# Minibinder swaps against a DUF1659 domain-containing protein

The target was a DUF1659 domain-containing protein from Bacillaceae.

Target sequence: MNHLTQTRLILTFNAGYDEDGNILFQTRNFRNVKSQSEDAALYQAGMAIASLQQHLVYSVERNNVYELSE

Starting binder: QEEDDDDAIELLAELLEIIEEAVERKRRSNTDARRAAAKIVTILEVLADNEVPKQFKEAVEKKNITWKQLISALTSARAKLIRRRRRRRRRKK

Backbone model:
């Protein structure tokens, strides 16, 4: 039975463009957030964080780590 | 447990950085500080692993908050977590 042991919320922002037109990314990693949070709650928290800073949201991601067992 | 305190301490540091940058960008007004405080309460309630939001929430609900007061409240909340981490590390020695 697998046990969810860690959840991370990962936000990636479009921070502008370089001289060649490539997207500049800014990533913020929120480790060890409440693993029992629903995707919708994590998304809302991520968008609330995004609303406090100047860059446009590129992506909101959930990363789960599971401990494997029989 | 000690890692949970570290993660919450880092979360508050990230939020402080974001808020300080917002203050630099806006410069003129405290009109958005209450809105930012409400968003931070929601963020902490969803992301933090226990007990960080209560002290912060009480501080911001008592009066019309300014940007300086919001930064002070976040700084104080983070300082409290650092002291809690030290107490927990002493007990686990």
């Amino acid at each position: 039975m697998n046990h969810l042991t860690q959840t991370r919320l990962i936000l990636t922002f479009n921070a502008g463009y370089d001289e060649d037109g490539n997207i500049l990314f800014q990533t913020r990693n929120f480790r060890n957030v409440k693993s029992q949070s629903e995707d919708a709650a994590l998304y809302q928290a991520g968008m609330a964080i995004a609303s406090l800073q100047q860059h446009l949201v590129y992506s909101v991601e959930r990363n789960n780590v599971y401990e494997l067992s029989e | 447990q000690e890692e949970d305190d570290d993660d919450a301490i880092e979360l508050l540091a990230e939020l402080l950085e974001i808020i300080e940058e917002a203050v630099e960008r806006k410069r003129r007004s405290n009109t958005d500080a209450r809105r930012a405080a409400a968003k931070i309460v929601t963020i902490l309630e969803v992301l933090a692993d226990n007990e960080v939001p209560k002290q912060f929430k009480e501080a911001v609900e008592k009066k019309n908050i300014t940007w300086k007061q919001l930064i002070s409240a976040l700084t104080s909340a983070r300082a409290k977590l650092i002291r809690r981490r030290r107490r927990r590390r002493r007990r686990k020695k």

Every structure and binding outcome described here was computed, not measured.

## Trial 1: Glu21Ile + Ile43Val

With Glu21Ile + Ile43Val, the binder's predicted association with the target seemed to hold. Position 21, on the binder's first helix, made no lasting contact as either residue. On its second helix, the smaller Val43 still rested against target Ala48 and Ile49. The starting design remained the baseline.

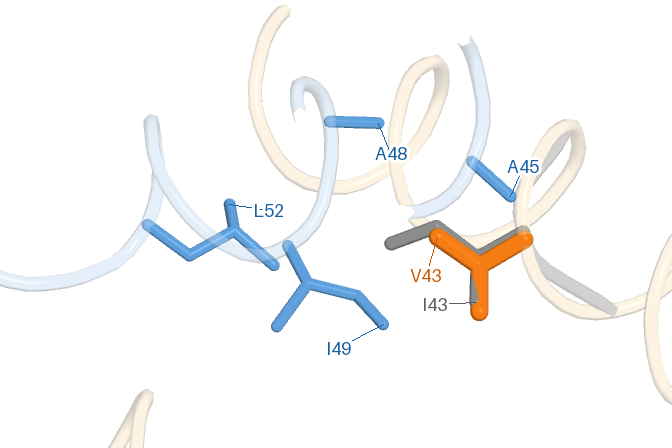
Ile43Val beside target Ala45, Ala48, Ile49 and Leu52, with the old side chain gray, the new one orange and target residues blue. Dashes in these pictures mark polar contacts in a single prediction; a bond that most other predictions lack is treated as absent in the text.

## Trial 2: Ile43Val

In this binder, Ile43Val alone did not alter predicted binding. Valine kept target Ile49 and traded Ala48 for Ala45 on the same helix. Like isoleucine, it is nonpolar and branches next to the backbone, which may explain why it served equally well. The baseline stood.

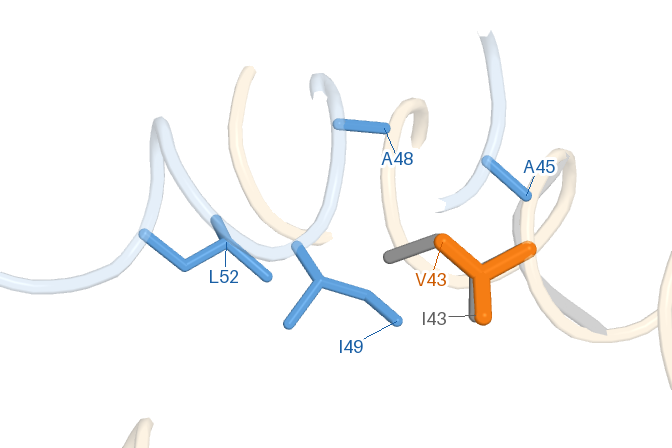
Ile43Val with target Ala45, Ala48, Ile49 and Leu52.

## Trial 3: Ala22Phe + Arg25His

What Ala22Phe + Arg25His produced in the model was essentially unaltered binding. On the binder's first helix, Ala22 had only grazed target Leu52, whereas phenylalanine lay against both Leu52 and Gln53. His25 largely gave up arginine's contact with target Gln54. Gain and loss may have cancelled, and neither swap was kept.

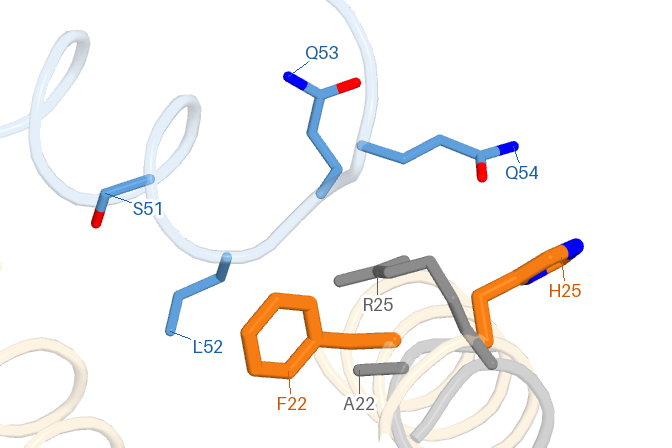
Ala22Phe + Arg25His with target Ser51, Leu52, Gln53 and Gln54.

## Trial 4: Ile40Leu

With Ile40Leu in place, predicted binding was about the same as for the baseline. Both side chains met target Leu52 from the binder's second helix, suggesting that this nonpolar contact was undemanding about shape. Ile40 stayed.

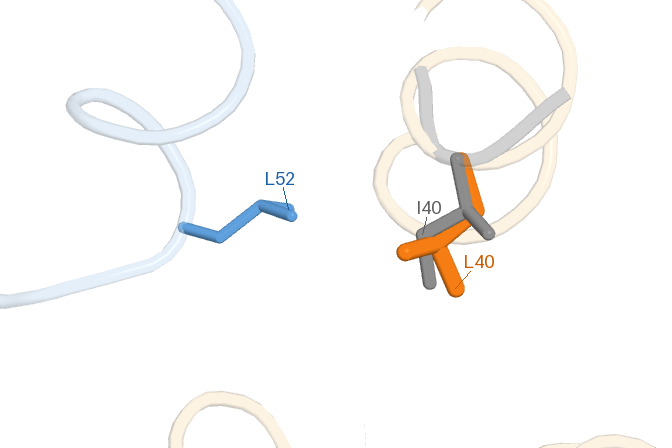
Ile40Leu next to target Leu52.

## Trial 5: Ile43Leu + Ala48His

With Ile43Leu + Ala48His, predicted affinity fell sharply. Leu43 kept target Ile49 but exchanged Ala48 for Phe30 and Ala45. In a binder loop, His48 touched target Asn32 and formed a backbone hydrogen bond with it, where alanine had made no stable contact.

Meanwhile, binder Ile18, Ile19 and Leu47 lost target Gln53, Leu52 and Leu9, respectively. The nonpolar surfaces may have fitted together less well, though this trial could not separate the swaps. Both were dropped.

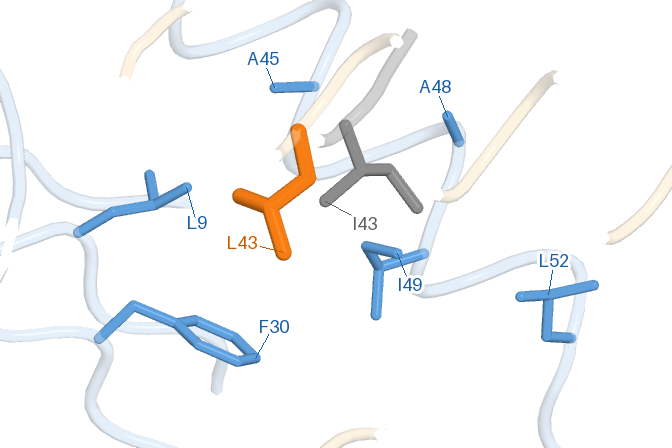
Ile43Leu among target Leu9, Phe30, Ala45, Ala48, Ile49 and Leu52.

## Trial 6: Glu14Gln + Ile19Leu

With Glu14Gln + Ile19Leu, the modelled association seemed to improve. Glu14, on the binder's first helix, had formed a salt bridge with target Arg28 and leaned on Phe30. Glutamine kept Phe30 and hydrogen-bonded to both Arg28 and the backbone of target Asn29. An amide can donate hydrogen bonds as well as accept them, which plausibly suited this strand.

Leu19 touched target Leu52 as isoleucine had. Neither swap was tested alone, so the credit belonged to the pair, which became the new baseline.

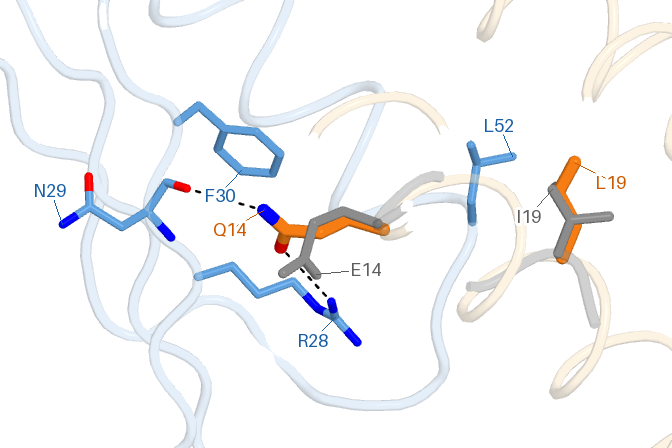
Glu14Gln + Ile19Leu with target Arg28, Asn29, Phe30 and Leu52.

## Trial 7: Val46Ile

In this binder, Val46Ile left predicted binding about where it was. On the binder's second helix, isoleucine retained target Ala41 and Ala45 and reached Gln44 instead of Leu42. The extra carbon apparently fitted but brought no advantage, so Val46 stayed.

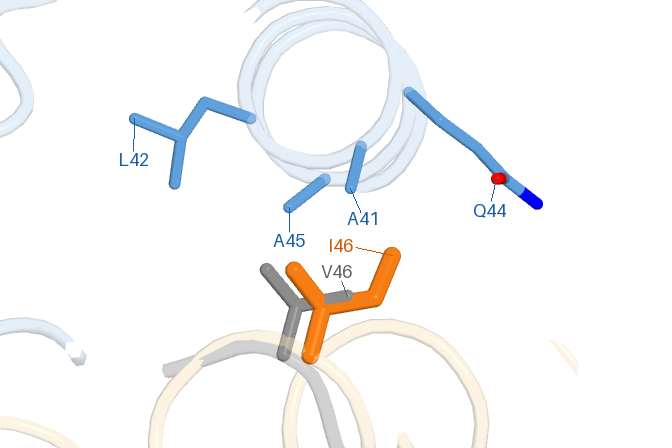
Val46Ile with target Ala41, Leu42, Gln44 and Ala45.

## Trial 8: Glu3Asp + Leu15Met

Glu3Asp + Leu15Met produced no real change in computed binding. Neither acidic residue at binder position 3 engaged the target. On the first helix, flexible Met15 settled against target Phe30 and Ile49, where leucine had only brushed Ile49. Binder Leu19 lost target Leu52, however, perhaps offsetting that gain. The baseline was retained.

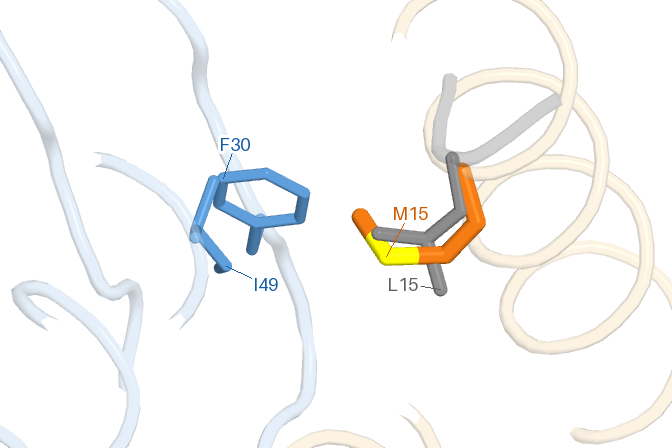
Leu15Met beside target Phe30 and Ile49.

## Trial 9: Lys39Leu + Leu47Lys

With Lys39Leu + Leu47Lys in place, predicted binding was far weaker than for the baseline. Leu47, on the binder's second helix, had nestled among target Leu9, Phe30, Val33 and Ala45. Lysine abandoned that pocket and hydrogen-bonded to the backbone of target Asn32. Leu39 kept target Leu52 and added Ala48, but lost lysine's hydrogen bond to Ser51.

Putting a charge in place of a hydrophobic anchor was the likelier cause, although the swaps were not separated. Both were discarded.

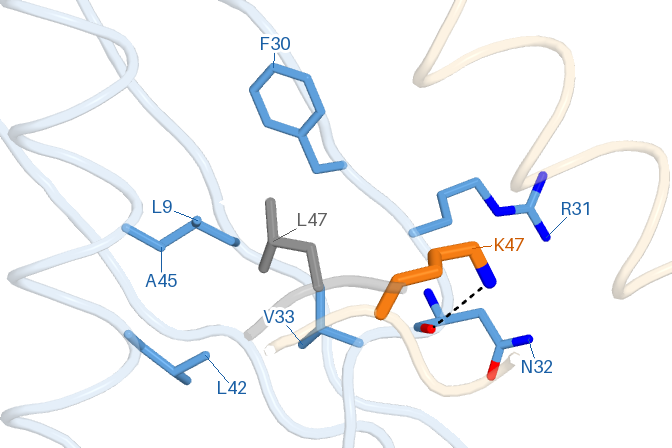
Leu47Lys with target Leu9, Phe30, Arg31, Asn32, Val33, Leu42 and Ala45.

## Trial 10: Glu3Val + Glu17Leu

With Glu3Val + Glu17Leu, predicted affinity fell. Near the start of the binder's first helix, Val3 found target Val33, which glutamate had not contacted. Further along, Leu17 left the target untouched, ending Glu17's salt bridge with target Arg28. Binder Gln14 also lost its hydrogen bond to that arginine. Depriving Arg28 of polar partners may have outweighed the new nonpolar contact, and the baseline stood.

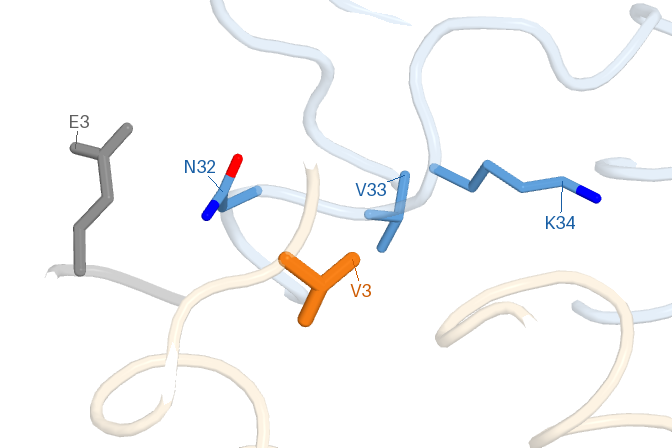
Glu3Val near target Asn32, Val33 and Lys34, with the old binder laid onto the new pose.

## Trial 11: Ile43Leu

With Ile43Leu alone, the modelled association seemed to deteriorate badly. Leucine touched target Ala45 and Ile49 rather than Ala48 and Ile49, while binder Lys39 and Thr42 lost target Leu52 and Gln44, respectively.

Valine had contacted the same residues in trial 2 without penalty, so contacts alone did not explain the result. Leucine branches further from the backbone and may have sat awkwardly against the target helix. It could also have accounted for the drop in trial 5. Ile43 stayed.

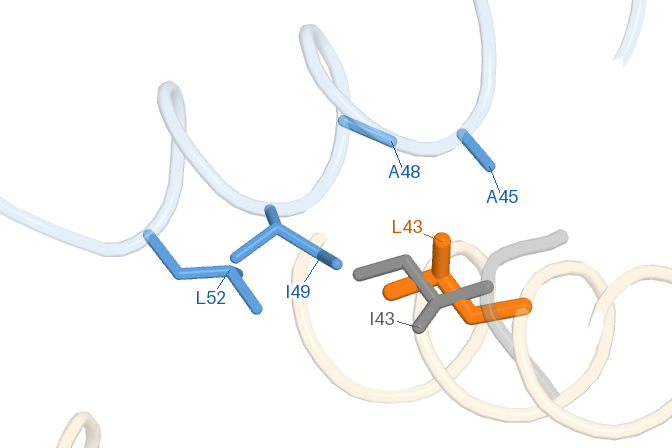
Ile43Leu with target Ala45, Ala48, Ile49 and Leu52.

## Trial 12: Leu11Asn

In this binder, Leu11Asn boosted predicted binding. Leucine had simply rested against target Phe30 from the first helix. Asparagine preserved that contact and added a hydrogen bond to the backbone of target Arg31, suggesting that a short amide suited this strand better than a purely nonpolar side chain.

Elsewhere, binder Asp4 gained a hydrogen bond to target Asn32, and binder Glu45 and Val46 gained backbone hydrogen bonds with target Lys34. Losses included binder Asp7's salt bridge with target Arg31 and binder Gln14's bond to target Arg28. This design became the baseline.

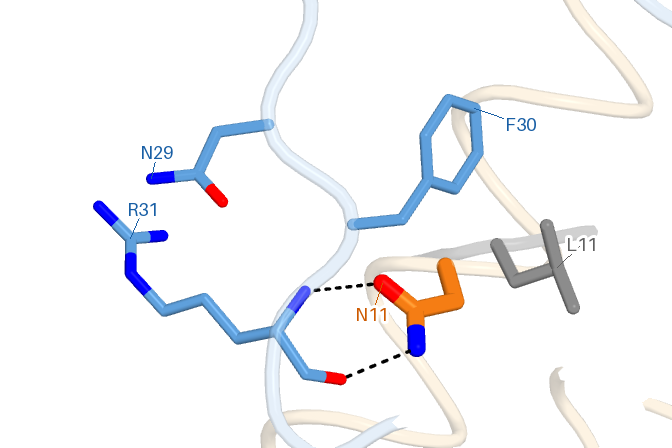
Leu11Asn beside target Asn29, Phe30 and Arg31.

## Trial 13: Glu45Asn

What Glu45Asn produced was much the same predicted binding. Both residues on the binder's second helix made a backbone hydrogen bond with target Lys34, so the negative charge appeared dispensable. The swap was not carried forward.

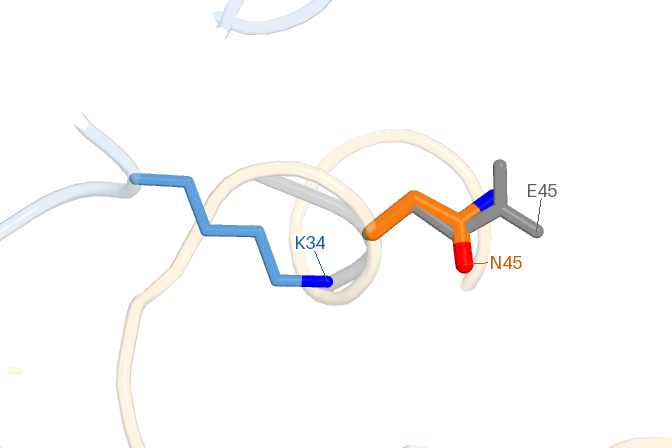
Glu45Asn next to target Lys34.

## Trial 14: Glu61Lys

With Glu61Lys in place, computed binding roughly matched the baseline. Position 61, on the binder's third helix, had no persistent target contact with either charge. Some contacts shifted elsewhere, including the loss of binder Lys39's hydrogen bond to target Ser51, without evident cost. Glu61 stayed.

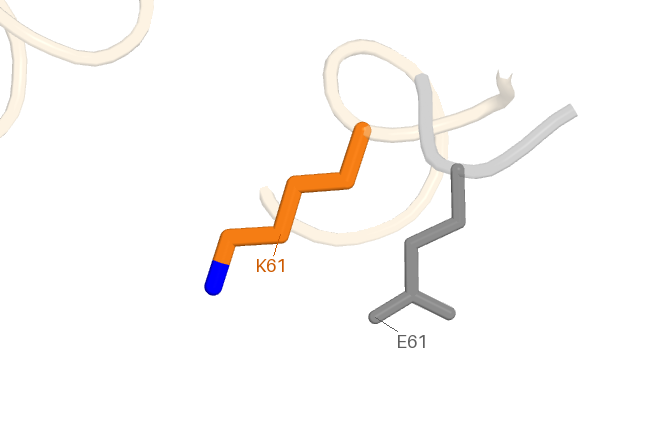
Glu61Lys, with no target residue close enough to be drawn.

## Trial 15: Asp32Ala + Ile40Leu

With Asp32Ala + Ile40Leu, predicted affinity stayed about where it was. Binder position 32, in a loop, did not engage the target before or after. Leu40 again reproduced isoleucine's contact with target Leu52. The baseline was unchanged.

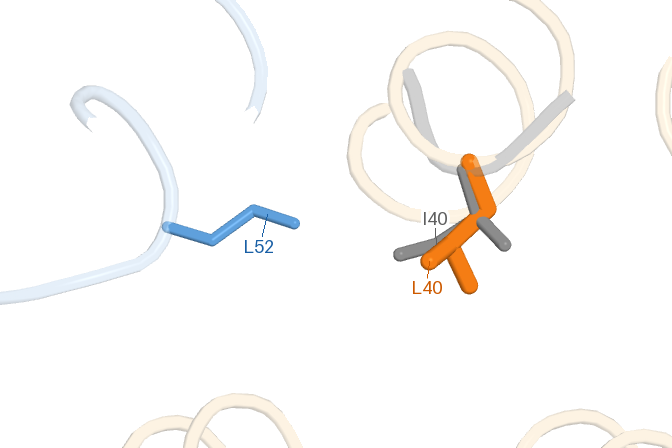
Ile40Leu beside target Leu52.

## Trial 16: Ile43Val + Glu45Asn

With Ile43Val + Glu45Asn, the modelled association seemed to hold. Val43 kept target Ile49 and moved from Ala48 to Ala45, while Asn45 maintained the backbone hydrogen bond with target Lys34. Each swap had been tolerated alone, and combining them added nothing, so neither was adopted.

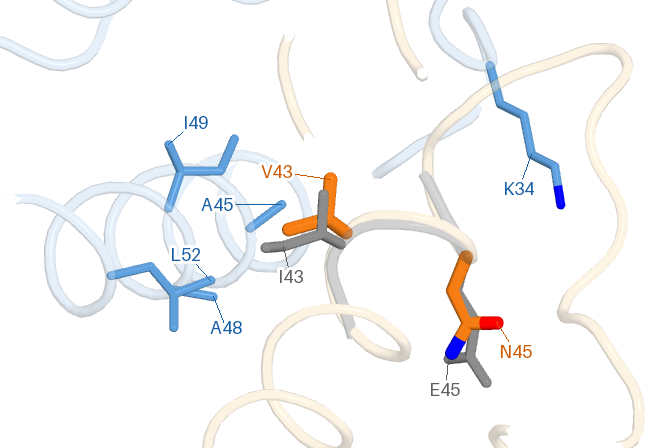
Ile43Val + Glu45Asn with target Lys34, Ala45, Ala48, Ile49 and Leu52.

## Trial 17: Asp4Gly + Ile18Phe

In this binder, Asp4Gly + Ile18Phe did not appreciably alter predicted binding. Gly4 lost aspartate's hydrogen bond to target Asn32. Further along the first helix, Phe18 kept isoleucine's contacts with target Arg28 and Leu52 and extended to Ile49 and Gln53. The broader contact may have balanced the lost bond. The baseline stood.

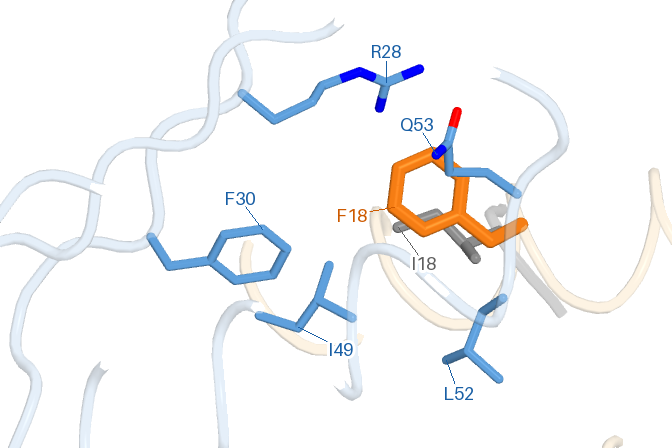
Ile18Phe among target Arg28, Phe30, Ile49, Leu52 and Gln53.

## The resulting binder

The best design came from trial 12 and carried Leu11Asn + Glu14Gln + Ile19Leu. It was predicted to bind far better than the starting design, with a confidently modelled interface.

Final binder: QEEDDDDAIENLAQLLEILEEAVERKRRSNTDARRAAAKIVTILEVLADNEVPKQFKEAVEKKNITWKQLISALTSARAKLIRRRRRRRRRKK

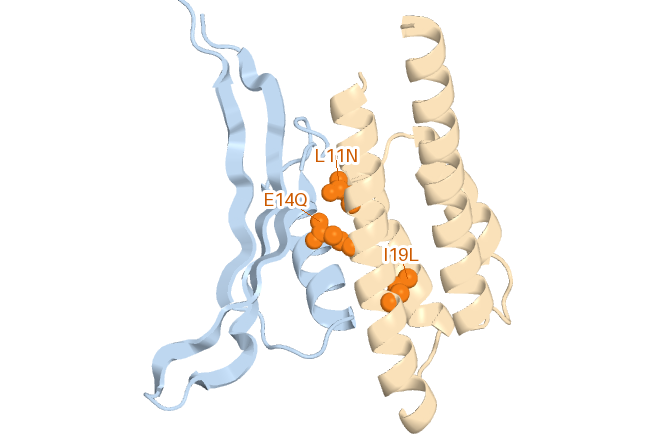
The whole final complex, with the target pale blue, the binder pale orange and side chains that differ from the start as orange spheres.

## What this target wants from a binder

Along the target strand from Arg28 to Arg31, the predictions favored polar side chains on the binder's first helix. Binder Asn11 and Gln14 both touched target Phe30 while hydrogen-bonding to the neighboring backbone, though only Asn11 was tested alone. Binder Glu17 supplied a negative partner for target Arg28.

Against the target helix from Ala41 to Leu52, they favored nonpolar residues: isoleucine or valine at binder positions 43 and 46, and isoleucine or leucine at 40. Binder Ile18 also met target Leu52, and binder Leu47 covered target Phe30 and Val33. Binder positions 45 and 46 held target Lys34 through backbone hydrogen bonds.

The clearest thing to avoid was leucine at binder position 43. A charge at 47 and loss of the acid at 17 also looked unfavorable, although each came with another swap. Extra bulk at 15, 18, 22 or 46 and changes away from the interface brought no predicted gain in the combinations tried.